Student: The target is a bacterial adenylyltransferase: MALAGPEAQELIPKIPDEDIKKAIFDSLPTLINSVIGDERNSILTLARMHFTVVTGKITSKNKAADWLLPKIPVQFKGLLQMAKCAYLGECDDNWVGKDEEITEFFHYLIQLIEQNNT

The starting minibinder is: NIEELSEEEAKEAFKEIKKELGYLVEDGSPVDILLAAEIVYHILKRNPSLRDFIRSSGFRDFLREQEVSERMSEVFKKVKEEFDKEQ

In silico complex, binder last:
Amino acid sequence: MALAGPEAQELIPKIPDEDIKKAIFDSLPTLINSVIGDERNSILTLARMHFTVVTGKITSKNKAADWLLPKIPVQFKGLLQMAKCAYLGECDDNWVGKDEEITEFFHYLIQLIEQNNT
Amino acid sequence: NIEELSEEEAKEAFKEIKKELGYLVEDGSPVDILLAAEIVYHILKRNPSLRDFIRSSGFRDFLREQEVSERMSEVFKKVKEEFDKEQ
């Protein structure tokens, strides 16, 4: 509906890749500091953020996980698989005793995101 | 990008923002809401007419008329609060 004159789509800001990337970059410090107790969501959120900075698109957490899984080192695949599985309700997740591995994976994902910051 | 928008044009822009970002906050996770708010903040920072509209009574009408979800309402509320602090 173009009640206000010219084509509504031309007046509506597309979400520019630059604004999405900047928002993702500005969110990283807060995300890093709030990971404890929510490892599943933090992993999936980082995966989705990485998908978005690479592709310019927003997708679901499970699709981002599927996209990322073949691209990461083997030592991290189990963590991502567990996060996805639990998110879909297909398994229970257990993060006890994995703090070092999770921290390494977070730093890895954050480095990937930062490499795409232009 | 767009210098001056009528109220109707601003409402249409917020309808598109809601449409494109609703997917991001579907789970209701606080981290997802924070990310969506950051995205909206940067969009409005570049669009003064939209920034003005989110602070207006017309925006409250928009939220009611469009039956904006609680999650997206929280996103917009966080953004409005951030700009109110900058005043």

Tutor: Every structure and outcome here is a model's prediction, unverified by measurement.

Student: What do Tyr23Glu and His42Asn do to binding?

Tutor: Predicted binding weakens. The binder's Tyr23, in helix 1, packs against target Thr59 and Ser60, while its His42, in helix 2, lies against target Asp19, Lys22 and Ala23. Both rings are lost and the model cannot place this design reliably, so the start remains the incumbent.

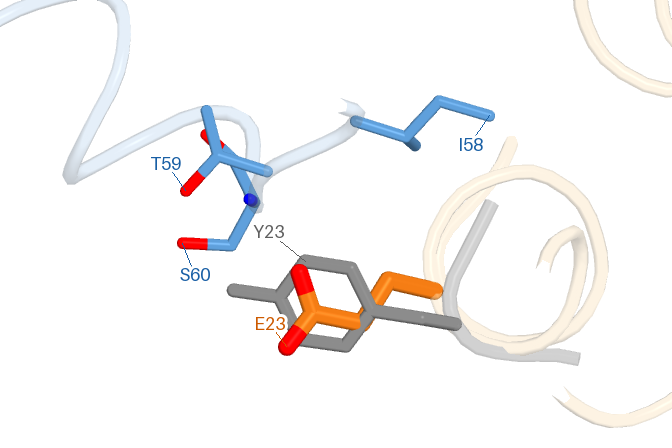
Tyr23Glu near target Ile58, Thr59 and Ser60, with old side chains gray, new ones orange and target residues blue. Here and below, any dashes link polar atoms that lie close in one sampled model; only those that persist from model to model count as bonds in the text.

Student: Should I worry about Leu24Glu with Leu35Met?

Tutor: Yes, binding is predicted to worsen. The binder's Leu24 makes a backbone hydrogen bond to target Arg48, and its Leu35 rests on target Ile24. No dependable pose emerges, though trading either leucine could disturb hydrophobic packing.

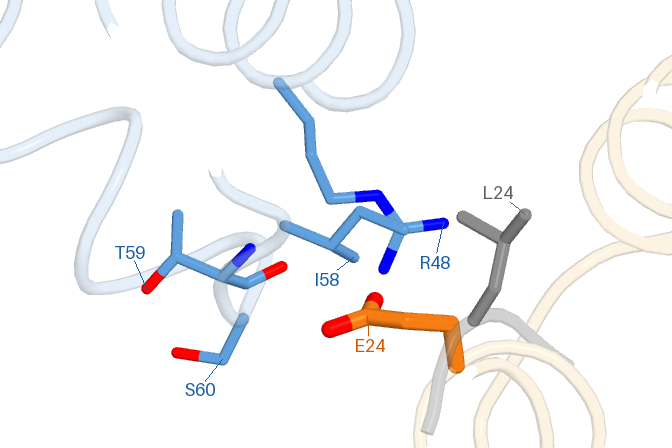
Leu24Glu, laid onto the earlier pose, near target Arg48, Ile58, Thr59 and Ser60.

Student: Would I regret ordering Ala13Thr with His42Asn?

Tutor: Probably; modelled binding gets worse. The binder's Ala13 only grazes target Ile12 and Pro13, and its His42 ring is removed again. With the pose uncertain, neither substitution can be singled out.

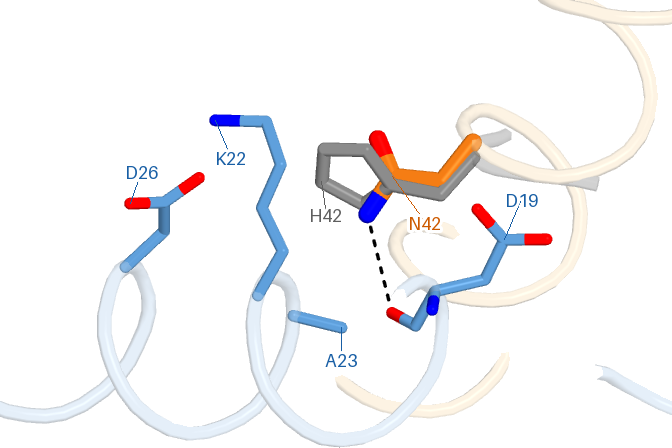
His42Asn near target Asp19, Lys22, Ala23 and Asp26.

Student: What is the impact of Glu12Arg with Ile43Val?

Tutor: Predicted binding increases, and this becomes the incumbent. In helix 1, Glu12 brushes target Ile12, whereas arginine finds no steady partner. In helix 2, the smaller Val43 shifts from target Ile15 to Asp19, and the binder's Ile39 now reaches Ile15. The helix may settle more snugly, but the credit is shared.

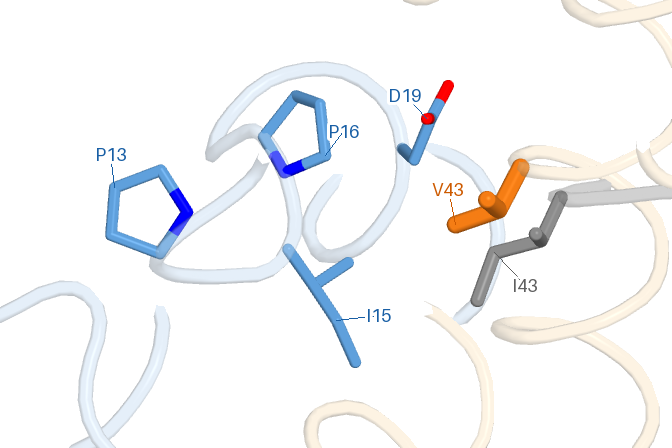
Ile43Val near target Pro13, Ile15, Pro16 and Asp19.

Student: Might Glu38Lys with His42Asn wreck binding?

Tutor: No, the model expects a large gain, so both carry forward. The binder's Glu38 sits near the like charge of target Asp26; lysine removes that repulsion and still packs on target Ala23. Asn42 gives up histidine's hydrogen bond to Asp26 for one to the backbone of target Asp19, while binder Asp27 loses its salt bridge to target Lys61. Since His42Asn also appears in weaker designs, I suspect the charge reversal matters, though it is never tested alone.

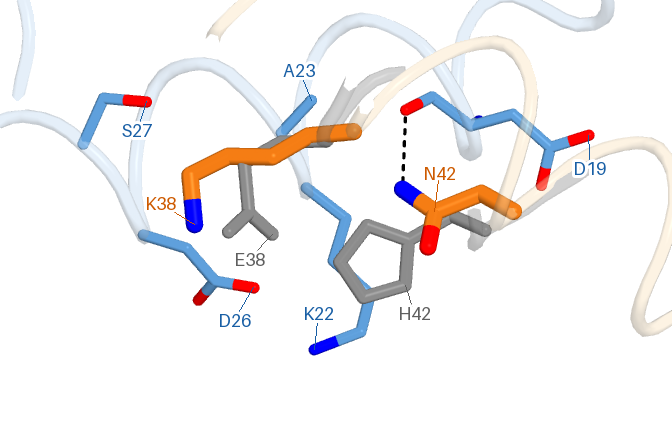
His42Asn and Glu38Lys near target Asp19, Lys22, Ala23, Asp26 and Ser27.

Student: Is Glu16Asp with Asn42Val a purchase I'd regret?

Tutor: Probably; predicted binding falls sharply. The shorter Asp16 loses glutamate's contact with target Pro13. Val42 still touches target Asp19, but its side chain cannot hydrogen-bond. The pose shifts, and binder Ile17 and Glu20 lose their packing on target Ile15.

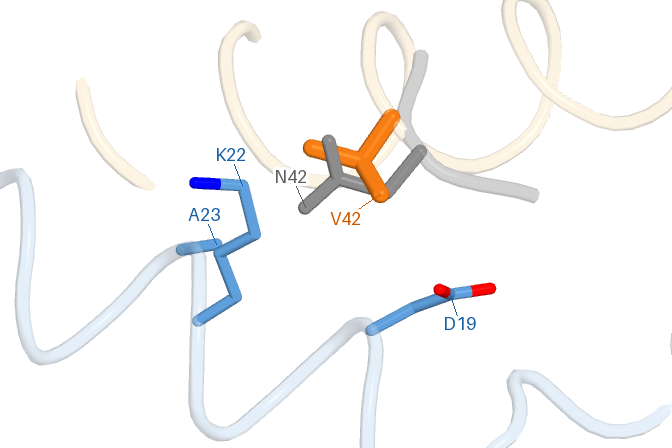
Asn42Val near target Asp19, Lys22 and Ala23.

Student: How do Glu20Lys and Arg46Leu affect binding?

Tutor: Computed binding decreases. The binder's Glu20 packs on target Lys14 and Ile15 and hydrogen-bonds to the Ile15 backbone; lysine instead pairs with target Asp17. Leu46 still touches target Asp19 but cannot keep arginine's salt bridges to it and Glu18. The pose moves, and the new pairing apparently fails to compensate.

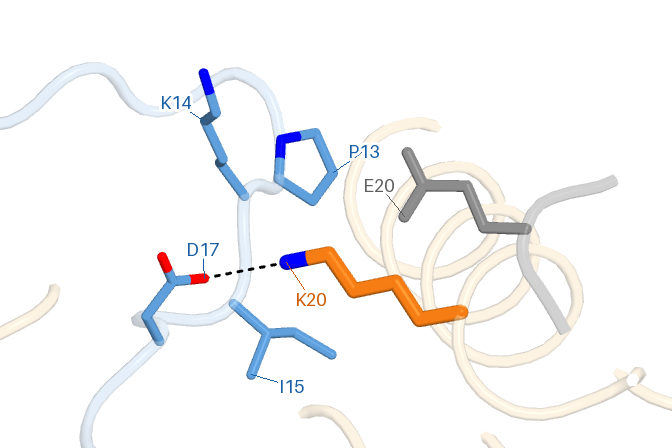
Glu20Lys near target Pro13, Lys14, Ile15 and Asp17.

Student: I'm uneasy about Ile17Phe with Val43Trp. Should I be?

Tutor: Yes, binding is predicted to be far worse. Phe17 keeps isoleucine's contact with target Ile15 and adds Ile58, while Trp43 leaves target Asp19 for Ile15. The pose shifts, and binder Glu20 and Leu21 lose their packing on Ile15, suggesting that the rings crowd this patch.

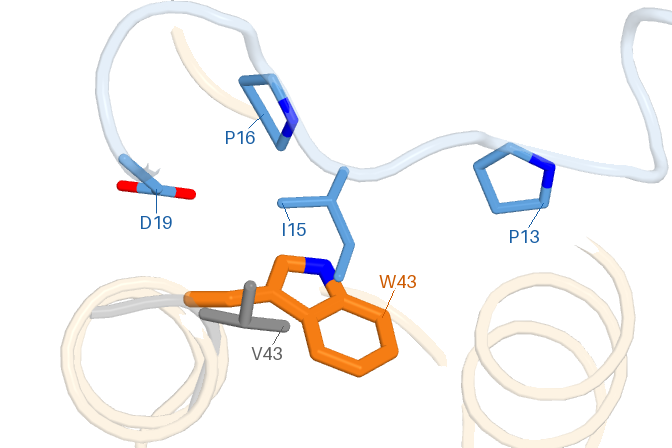
Val43Trp near target Pro13, Ile15, Pro16 and Asp19.

Student: Would I be sorry to order Asp32Trp with Lys38Glu?

Tutor: Probably; modelled binding is much weaker, with no trustworthy pose. The binder's Asp32, in helix 2, forms salt bridges with target Arg48 and Lys61, which tryptophan cannot do. Glu38 also presumably restores the repulsion with target Asp26.

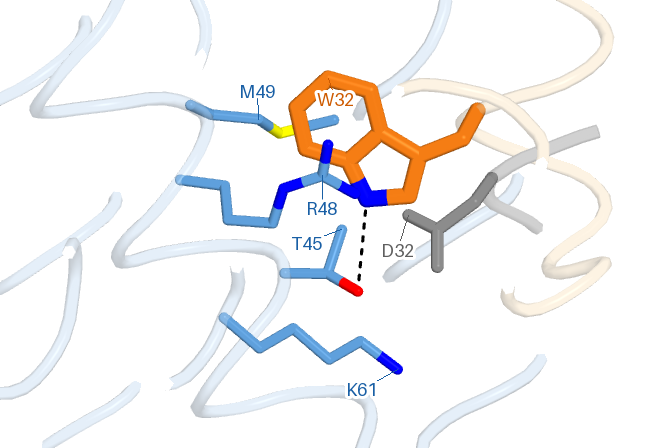
Asp32Trp near target Thr45, Arg48, Met49 and Lys61.

Student: What effect do Val31Met and Lys38Phe have?

Tutor: Predicted binding drops steeply. The binder's Val31 packs on target Leu31, and its Lys38 on target Ala23. Methionine is longer, and phenylalanine is bulky and uncharged, but without a reliable pose the cause stays open.

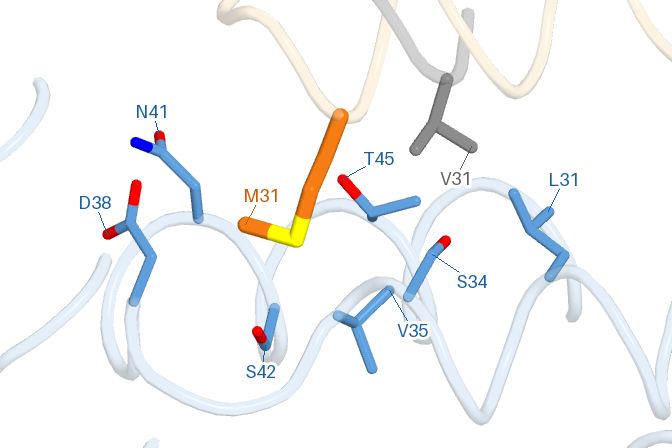
Val31Met near target Leu31, Ser34, Val35, Asp38, Asn41, Ser42 and Thr45.

Student: Should Ile17Val with Glu20Asp concern me?

Tutor: Yes, the model expects far weaker binding. Both shortened side chains still touch target Ile15, and Asp20 keeps the hydrogen bond to its backbone, losing only the contact with target Lys14. Reach may matter, but the contacts hardly explain so large a drop.

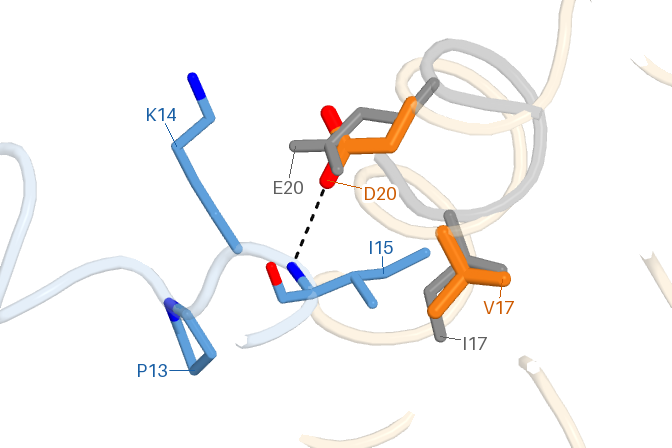
Glu20Asp and Ile17Val near target Pro13, Lys14 and Ile15.

Student: Would ordering Tyr23His with Asp32Trp be a mistake?

Tutor: Probably; predicted binding is far worse, and the pose is unresolved. The incumbent's Tyr23 covers target Ile58, Thr59 and Ser60 and makes a backbone hydrogen bond to Arg48. Histidine offers a smaller ring, while Trp32 again removes the acid serving target Arg48 and Lys61.

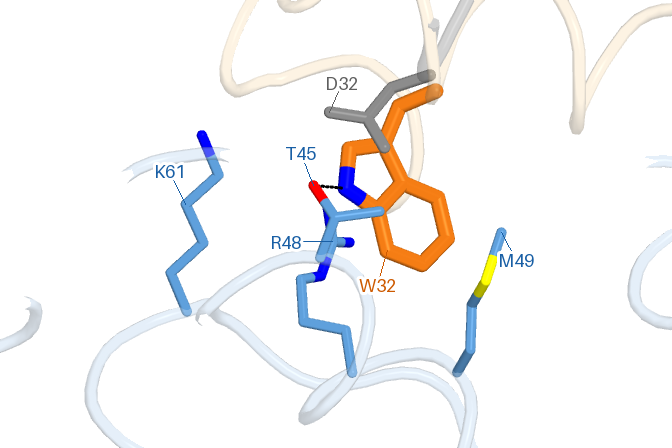
Asp32Trp near target Thr45, Arg48, Met49 and Lys61.

Student: How does binding respond to Glu20Ile with Arg46Lys?

Tutor: It decreases greatly in the model. Lys46 preserves the salt bridges to target Glu18 and Asp19. Ile20 still packs on target Ile15 but loses the backbone hydrogen bond and the Lys14 contact. That points toward position 20, though binder Ile17 and Val43 also lose contacts.

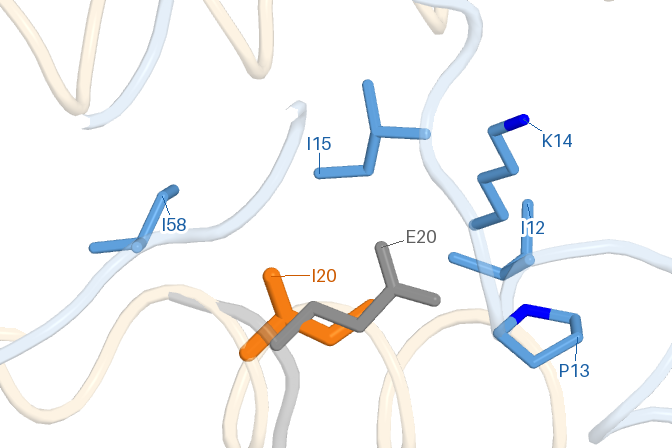
Glu20Ile near target Ile12, Pro13, Lys14, Ile15 and Ile58.

Student: Could Leu5Tyr with Lys38Asp spoil binding?

Tutor: Yes, it is predicted to worsen greatly, leaving no credible pose. The binder's Leu5 has no steady target contact, so I suspect Asp38, which replaces the lysine on target Ala23 with an acid near Asp26.

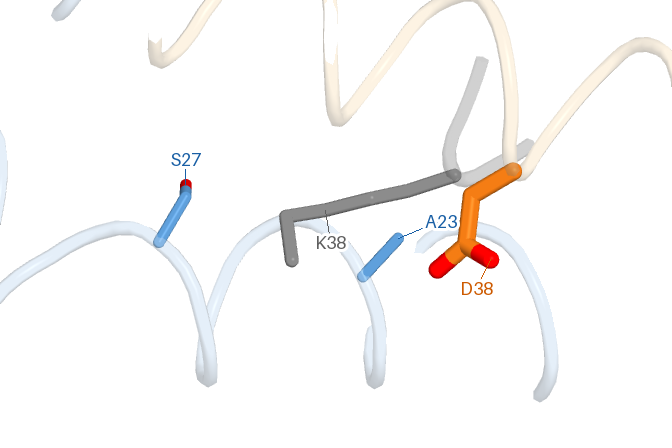
Lys38Asp near target Ala23 and Ser27.

Student: Would I regret Tyr23Trp with Ser29Trp?

Tutor: Probably; computed binding is far weaker. Trp23 still covers target Ile58 through Ser60 and packs on Arg48, but the backbone hydrogen bond disappears. In the binder's loop, Ser29 skims target Thr45 and Lys61, whereas tryptophan leans on Asn41. The added bulk may drive the accompanying shift in pose, in which binder Arg46 loses its salt bridge to target Glu18.

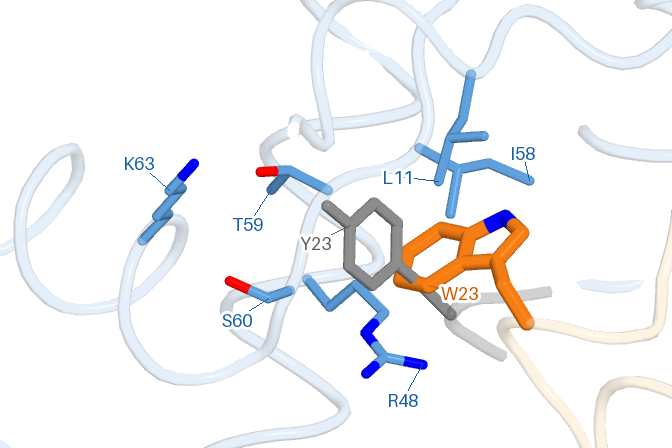
Tyr23Trp near target Leu11, Arg48, Ile58, Thr59, Ser60 and Lys63.

Student: What happens with Leu5Ser and Asn42Trp?

Tutor: Predicted binding falls a long way. Binder position 5 still has no steady partner. Trp42 packs on target Asp19 and Lys22 and hydrogen-bonds to Asp26, but forfeits asparagine's bond to the Asp19 backbone. Binder Ile17 also leaves target Ile15, and Arg46 leaves target Glu18, so the new contacts may cost better ones.

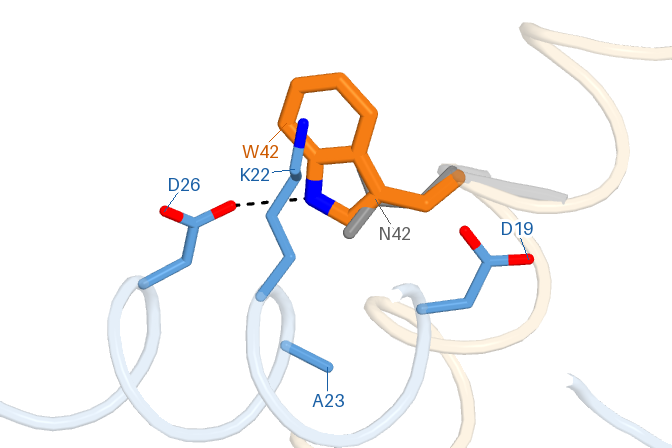
Asn42Trp near target Asp19, Lys22, Ala23 and Asp26.

Student: Need I worry about Glu9Gln with Glu16Lys?

Tutor: No, the model expects stronger binding, and both are kept. In helix 1, Glu9 has no steady partner, but glutamine hydrogen-bonds to the backbone of target Glu7 and packs on Leu11. Lys16 retains the contact with target Pro13 and adds a hydrogen bond to its backbone. Unlike glutamate, both side chains can donate to backbone carbonyls, which may explain the gain. Binder Val43 also reaches target Ile12, and Leu50, in helix 3, meets Leu11 and Ile12.

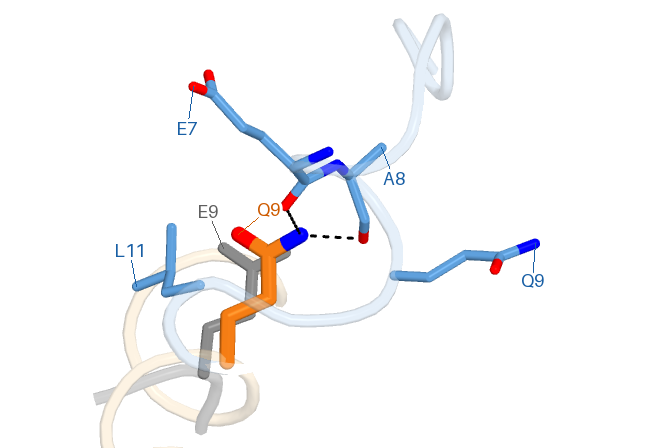
Glu9Gln near target Glu7, Ala8, Gln9 and Leu11.

Student: Which design is best overall?

Tutor: That one, with a confidently modelled interface and far better predicted binding than the start. It carries Glu9Gln, Glu12Arg, Glu16Lys, Glu38Lys, His42Asn and Ile43Val: NIEELSEEQAKRAFKKIKKELGYLVEDGSPVDILLAAKIVYNVLKRNPSLRDFIRSSGFRDFLREQEVSERMSEVFKKVKEEFDKEQ

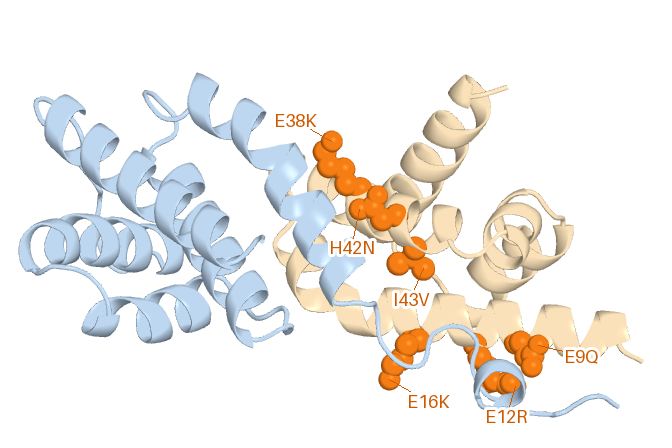
The final complex, with the target pale blue, the binder pale orange and side chains that differ from the start as orange spheres.

Student: So what does this target want?

Tutor: The predictions favor moderately sized hydrophobic side chains at binder positions 17, 21, 39 and 43 around target Ile12 and Ile15, and at 31 and 35 against target Leu31 and Ile24. Tyrosine suits position 23, over target Ile58 through Ser60. Exposed target backbone pairs well with binder Gln9, Lys16, Glu20 and Asn42.

They also favor matched charges: binder Asp27 and Asp32 at the target's Arg48 and Lys61 patch, Arg46 facing target Glu18 and Asp19, and Lys38 rather than an acid near target Asp26. Since substitutions come in pairs, individual roles remain inferences, but the predictions argue against stripping those charges, replacing Glu20, or crowding the interface with tryptophan or phenylalanine.